# Reading a nanobody interface with a UPF0225 protein

The target is the UPF0225 protein DVK44_30620 from Actinomycetes, and the binder is a nanobody. Each chain is numbered sequentially, without an antibody numbering scheme. All structures and binding changes here are computed predictions, not laboratory observations.

Target: MARRTSRTARTRTSARSAPGTAALTPTPPTAPAGPCPCGRGEPYGACCGRFHTGAAAAPTPELLMRSRYSAFALLDAPYLLRTWAPATRPARLDLDPGTRWTGLEILETTGGSAFHPAGTVTFRARFREGGRDGELLERSRFERYGGAWVYVDGTFPE

Starting design: QVQLQESGGGLVQAGGSLTLSCAVSGLTSSSYIMGWFRQAPGKEREFVAAISWSGGSTYYTDSVKGRFTISRDNAKNTVFLQMNSLKPEDTAVYYCAAGSPLGFSPVGAESGYYYWGQGTQVTVSS

Modelled complex:
Amino acid sequence: MARRTSRTARTRTSARSAPGTAALTPTPPTAPAGPCPCGRGEPYGACCGRFHTGAAAAPTPELLMRSRYSAFALLDAPYLLRTWAPATRPARLDLDPGTRWTGLEILETTGGSAFHPAGTVTFRARFREGGRDGELLERSRFERYGGAWVYVDGTFPE
Amino acid sequence: QVQLQESGGGLVQAGGSLTLSCAVSGLTSSSYIMGWFRQAPGKEREFVAAISWSGGSTYYTDSVKGRFTISRDNAKNTVFLQMNSLKPEDTAVYYCAAGSPLGFSPVGAESGYYYWGQGTQVTVSS
């Protein structure tokens, strides 16, 4: 049985409406206005935002990886969990708001076309944490689940 | 080529203290997080503590908060678990693990940890 809930680290700063105050008309959720965190140069809403809102599913492992990177940068744990293979999905995902993701470079992809049941993406992600610059080199594995691509697991390539 | 080697386990009286160490070799191309897990006889392995790559963030399971402290020395590629006020229920094999800042949860999930040590036994007697 998979747990679907995780506390989104520092999810919202808005105060709840006070009990004695009439609820204001909800403001629509505000997407990031600038370029997509994944680094393709497109605005977020035209890039990974399409996948985060559910308007489309990511059609390749590369685009799924980019959308998941953007979700990490935006602390969108629900998106990460719903794009995770059930067999490897964590019961809970606590994202560290102290990690600022500063770049993504796709290095290699294998498989993952419309005719492949699986694929991999090797990438370099840069981040800043604790006042220091770090770098993650990872090969992520993806497979189809219910017709959509999902993340399975990863390794640190040499 | 990646190796994680725990040390510092042993027998200790309830209320006592013990420091575990984990030496990491062969991980030079990625900034990784470190965690400690434990497995008591007949039980599932459970999360104990984790520390971010820089050491700026630490995470603990509720039952060890205030008693255990995780730390790391990146110059020596070593992670420590200081265990104070030990209880018989802390008896377990303790494993260190190294994982990705992406794709893991430091609480309750092993899937983000790609490399594991062989484990070191901690036994807390009454």
């Amino acid at each position: 049985m998979a747990r679907r809930t995780s506390r989104t680290a520092r999810t919202r700063t808005s105060a709840r409406s006070a009990p004695g105050t009439a609820a204001l008309t909800p403001t629509p959720p505000t997407a990031p206005a600038g370029p997509c965190p994944c680094g393709r140069g497109e605005p977020y809403g035209a890039c990974c935002g399409r996948f985060h809102t559910g308007a489309a599913a990511a059609p390749t492992p590369e685009l799924l990886m980019r959308s998941r990177y953007s979700a990490f940068a935006l602390l969108d744990a629900p998106y990460l969990l719903r794009t995770w293979a059930p067999a490897t999905r964590p019961a809970r995902l606590d994202l560290d708001p102290g990690t600022r993701w500063t770049g993504l470079e796709i290095l290699e992809t294998t498989g993952g076309s419309a005719f492949h049941p699986a694929g991999t993406v090797t990438f370099r992600a840069r981040f800043r944490e604790g006042g220091r610059d770090g770098e993650l080199l990872e090969r992520s594995r993806f497979e189809r689940y219910g017709g959509a691509w999902v993340y399975v697991d990863g390794t640190f390539p040499e | 080529q990646v190796q994680l080697q725990e040390s510092g386990g042993g027998l200790v009286q309830a209320g006592g203290s013990l420091t575990l160490s984990c030496a990491v070799s062969g991980l030079t191309s990625s900034s990784y997080i470190m965690g400690w897990f434990r497995q008591a006889p007949g039980k599932e392995r459970e999360f104990v503590a984790a520390i971010s790559w820089s050491g700026g963030s630490t995470y603990y399971t509720d039952s060890v908060k205030g008693r255990f402290t995780i730390s790391r020395d990146n110059a020596k590629n070593t992670v420590f678990l200081q265990m104070n006020s030990l209880k018989p229920e802390d008896t377990a094999v303790y494993y260190c693990a190294a994982g990705s800042p992406l794709g893991f949860s430091p609480v309750g999930a092993e899937s983000g940890y790609y490399y594991w040590g062989q484990g070191t036994q901690v036994t807390v007697s009454s």

The nanobody starts with all three binding loops on the target. CDR1 lies along target E135, L137 and F156, while CDR2 meets the strand carrying E129. CDR3 reaches across target F72, W101, F123 and L136, and also touches E138 and the loop around R92.

## CDR3 and its neighbor CDR2

Problem: What does S100D do in CDR3?

Solution: It ranks far worse and is dropped. Binder S100 hydrogen-bonds to target E138 and rests against F156, while the aspartate version cannot be placed reliably. Putting one negative charge beside another is a likely cause.

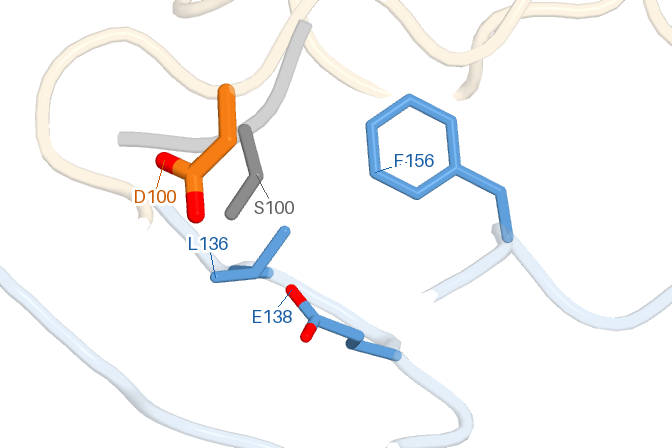
S100D near target L136, E138 and F156, with the old side chain gray, the new one orange and target residues blue. Only one of the repeated predictions is pictured each time, with dashes for its possible hydrogen bonds; a bond that most other predictions lack is treated as absent in the text.

Problem: How does V107E fare farther along CDR3?

Solution: It outperforms the start in silico and becomes the best design so far. Valine only grazes target R92 and D94, whereas glutamate settles against R92. A longer, polar side chain plausibly suits this charged loop.

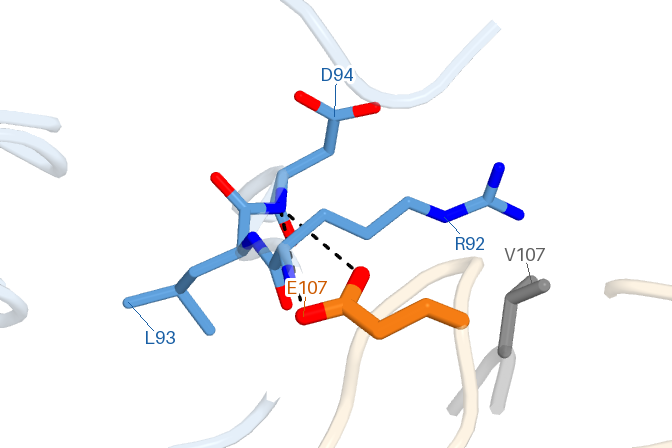
V107E beside target R92, L93 and D94.

Problem: What happens with S57A in CDR2 plus P101R in CDR3?

Solution: The calculation disfavors the pair, so neither stays. Alanine loses serine's hydrogen bond to target D96. Arginine keeps proline's packing on target W101 and F127, but trades L136 for a salt bridge to E129. The pose shifts, and the backbones of binder W53 and S54 lose their bonds to E129. Either change could be responsible.

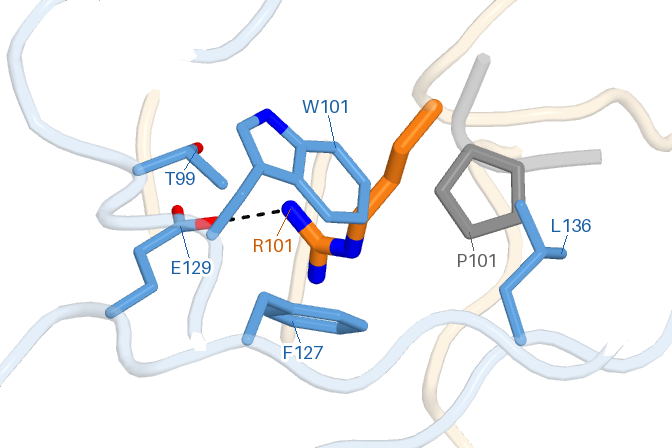
P101R among target W101, F127, E129 and L136.

Problem: Can leucine replace tyrosine in CDR3, as Y114L?

Solution: This candidate underperforms in silico and is set aside. Leucine still packs against target G154, T155 and F156, but loses both the hydrogen bond and the packing with E138. That suggests the tyrosine's reach and hydroxyl matter.

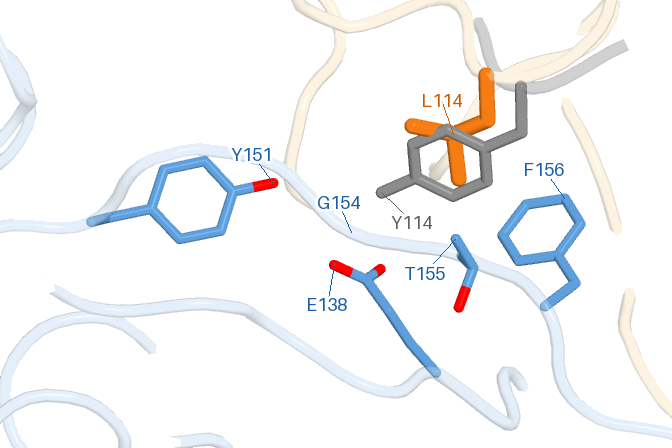
Y114L beside target E138, G154, T155 and F156.

## CDR2 and the E129 strand

Problem: What comes of S54K?

Solution: It falls far behind in the prediction and is discarded. Binder S54 hydrogen-bonds to target E129 through both backbone and side chain, and the lysine version yields no dependable pose. Despite its complementary charge, lysine may be too long for this spot.

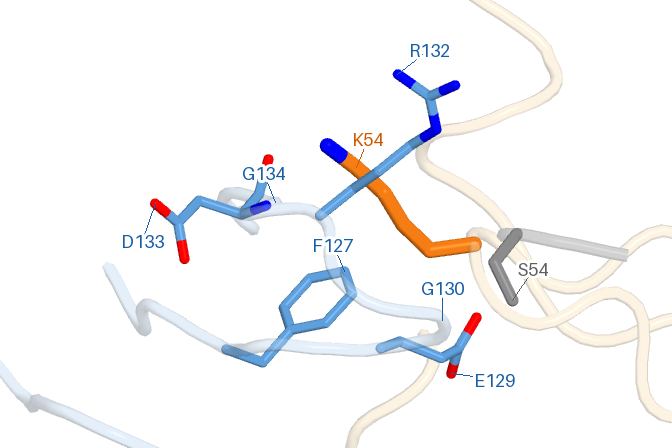
S54K laid onto the earlier design's pose, near target E129, G130 and R132.

Problem: And G56S, in the same loop?

Solution: The calculation favors it, and it joins V107E in the best design so far. Glycine has no lasting target contact, and serine only brushes target E129 and G130. The pose shifts, but such light contact does not explain the gain.

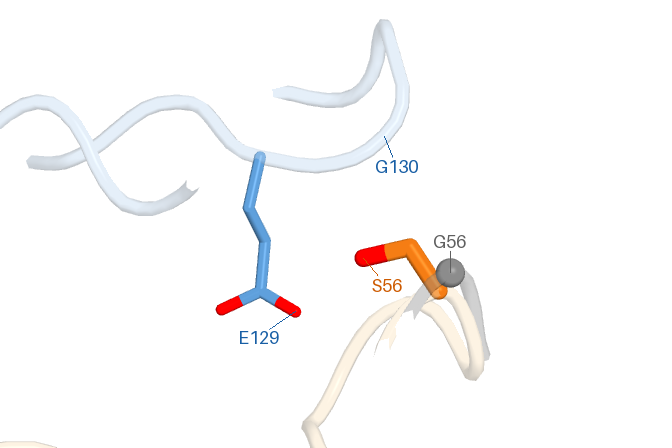
G56S near target E129 and G130.

Problem: How does the interface take S52I?

Solution: It ranks far worse, so serine stays. Isoleucine touches target E129 but cannot replace serine's hydrogen bond, and binder W53 loses its backbone bond to E129 too. A greasy group probably leaves that carboxylate short of partners.

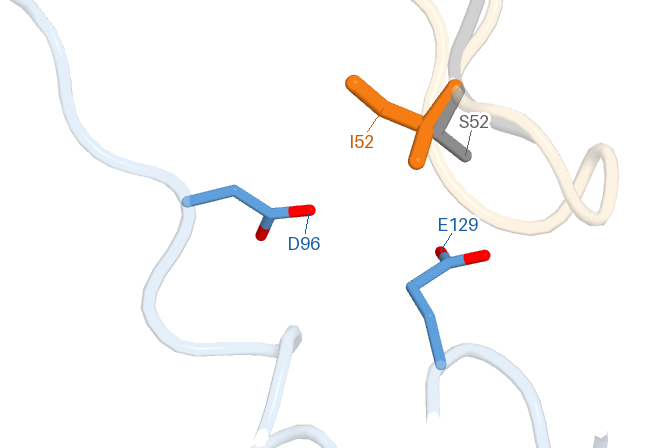
S52I beside target D96 and E129.

## CDR1 and the flanks of CDR3

Problem: What does S30P in CDR1 do together with E107H in CDR3?

Solution: The pair comes out ahead in the prediction, and both are carried forward. Proline gives up serine's bond to the target L137 backbone and packs on E135. The pose shifts, with binder S29 taking over the L137 bond and T28 engaging target P157.

By now, binder E107 forms a salt bridge with target R92 but sits near the like-charged D94. Histidine hydrogen-bonds to both, which may ease that conflict. Neither change is tested alone, so the credit cannot be divided.

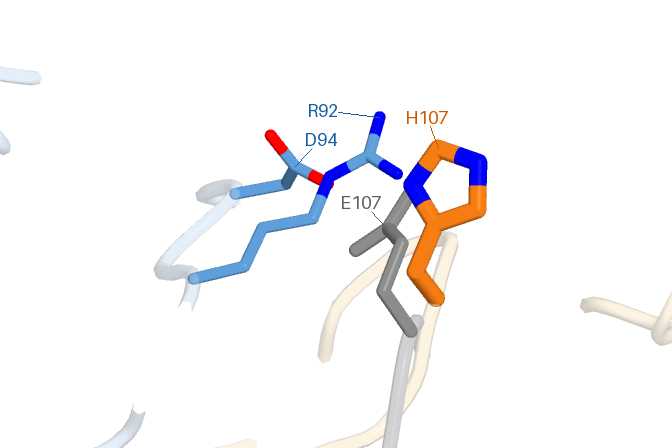
E107H beside target R92 and D94, with the old binder laid onto the new pose.

Problem: Where does Y115R, in CDR3, leave the design?

Solution: It ranks about the same and is not adopted. Like tyrosine, arginine hydrogen-bonds to target T155 and the F156 backbone, and packs on F156. An aromatic ring seems optional if another long side chain does those jobs.

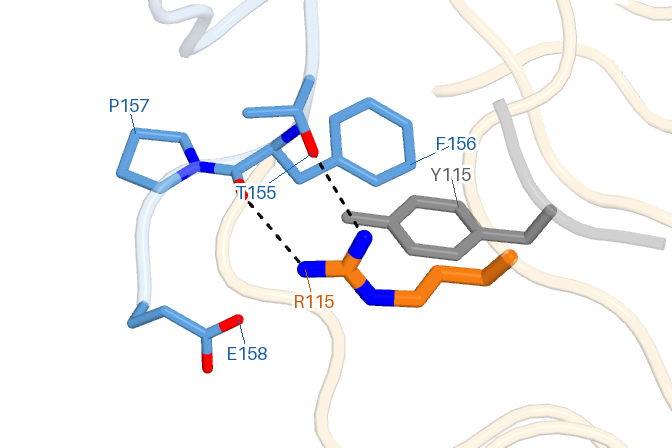
Y115R beside target T155, F156 and P157.

Problem: What is the effect of S31A in CDR1?

Solution: The prediction is essentially level, and serine remains. Alanine keeps the packing on target F127 and the backbone-to-backbone bond with E135. The hydroxyl's own bond to E135 disappears and looks dispensable, though added packing by binder W53 may compensate.

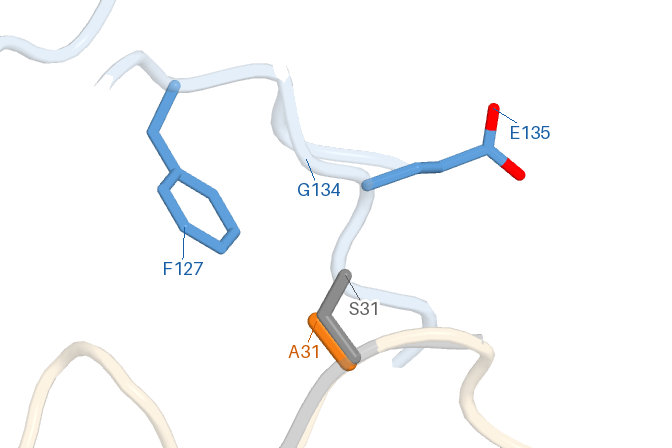
S31A near target F127, G134 and E135.

## Across the central face

Problem: How does S52R play out in CDR2?

Solution: The calculation strongly disfavors it, and it is left behind. In place of serine's bond to target E129, arginine forms salt bridges with D96 and E129 and a hydrogen bond to T99. Meanwhile, binder S29 loses target L137, and T28 loses its packing on P157. Since isoleucine also ranks far worse, this position seems to need something small and polar.

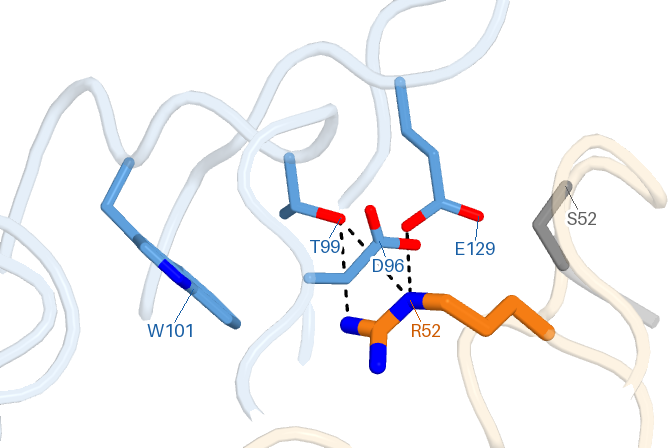
S52R among target D96, T99 and E129.

Problem: What follows from L27N in CDR1 with L102E in CDR3?

Solution: Together they underperform by a wide margin in silico, and neither is kept. Asparagine loses leucine's packing on target F156. Glutamate stays against target F72, W101 and L136, but loses F123 and comes near the negative E138. The pose shifts and binder T28 and S29 lose their hydrogen bonds. A charge in this hydrophobic patch is probably costly, but its share cannot be isolated.

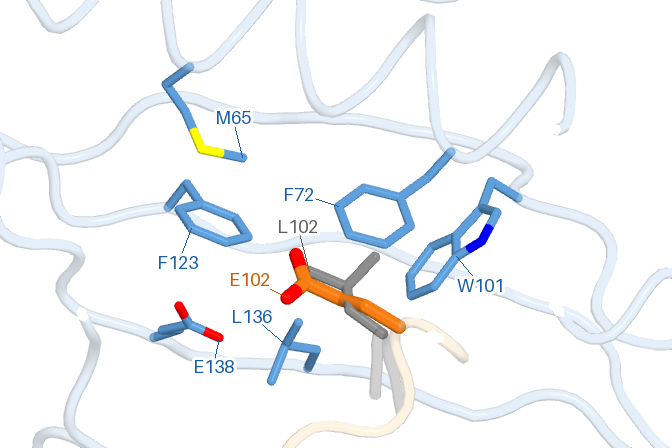
L102E among target F72, W101, F123, L136 and E138.

Problem: What difference does S56T make in CDR2?

Solution: The candidate roughly ties with the best design so far, which keeps serine. Both residues just skim target E129 and G130, so the extra methyl group apparently has little to do.

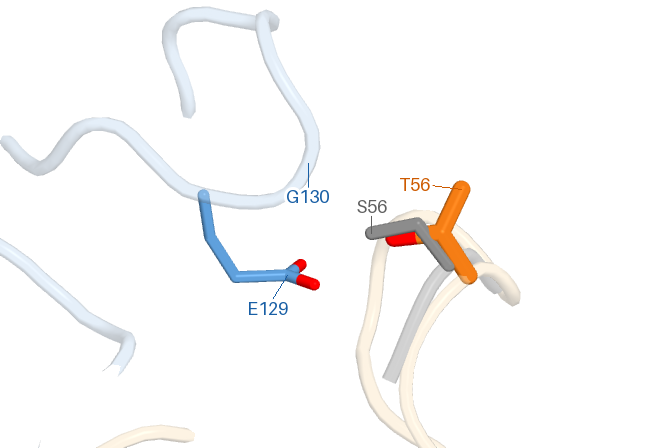
S56T near target E129 and G130.

## Around E138 and F156

Problem: How do Y114K and Y115S fare together in CDR3?

Solution: They rank far worse and are dropped. Lysine keeps target G154 and F156 but loses T155 and E138, forming no salt bridge. Serine loses tyrosine's bonds to target T155 and F156 and hardly reaches the ring. Both changes thin this contact area, and both may contribute.

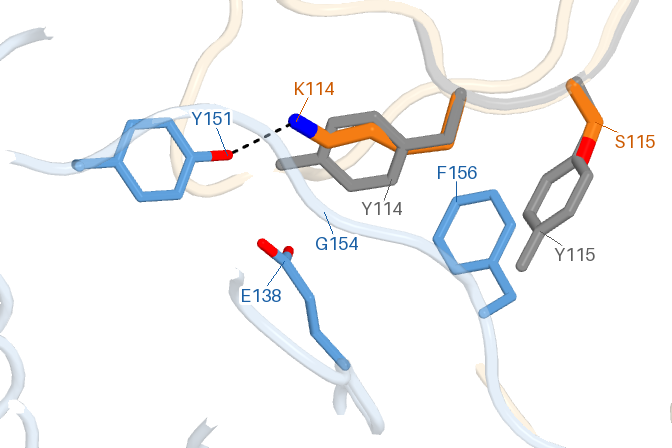
Y114K and Y115S near target E138, G154 and F156, with the old binder laid onto the new pose.

Problem: What about Y59H in CDR2 with S100I in CDR3?

Solution: This pair comes out far behind in the prediction and is not retained. Histidine loses tyrosine's hydrogen bond and packing with target D96. Isoleucine packs on target L136 and F156 but gives up serine's bond to E138. Each acid loses a partner, so either change could explain the drop.

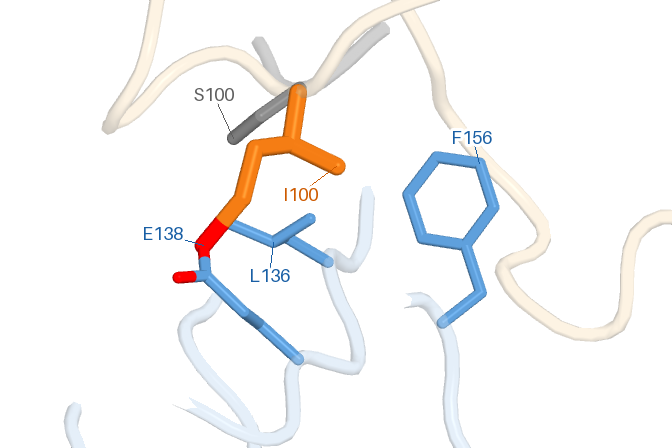
S100I beside target L136, E138 and F156.

## What this target wants

The best design overall carries S30P, G56S and V107H. It ranks far better than the start, and its predicted interface is confident.

Final design: QVQLQESGGGLVQAGGSLTLSCAVSGLTSPSYIMGWFRQAPGKEREFVAAISWSGSSTYYTDSVKGRFTISRDNAKNTVFLQMNSLKPEDTAVYYCAAGSPLGFSPHGAESGYYYWGQGTQVTVSS

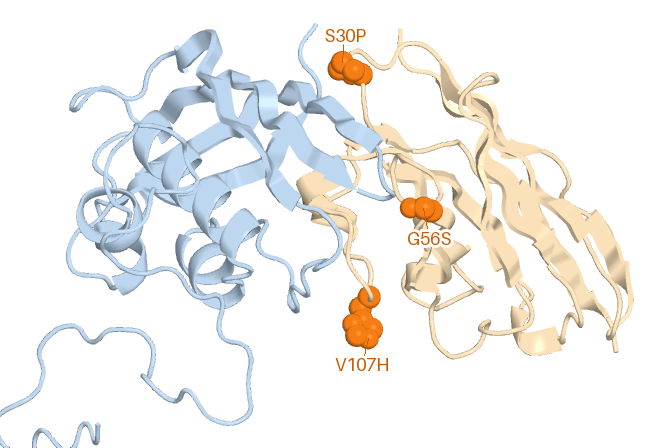
The final complex, with the target pale blue, the binder pale orange and side chains that differ from the start as orange spheres.

The predictions favor neutral hydrogen-bond donors facing the target's acids: small serines at binder 52 and 54 for E129, and S100 and Y114 for E138. Binder Y59 similarly meets target D96, though it is never changed alone.

The favored designs also keep binder P101 and L102 on the hydrophobic patch of target F72, W101, F123, F127 and L136, with binder L27 against target F156. At the edges, they have a polar residue at binder 107 reaching target R92, and serine or threonine at 56. Binder 31 tolerates alanine, and 115 accepts tyrosine or arginine.

The calculations argue against bulk at binder 52 or 54, even with a complementary charge, and against acids near target E138 or stripping away that residue's hydrogen bonds. Here, a new salt bridge does not guarantee better predicted binding.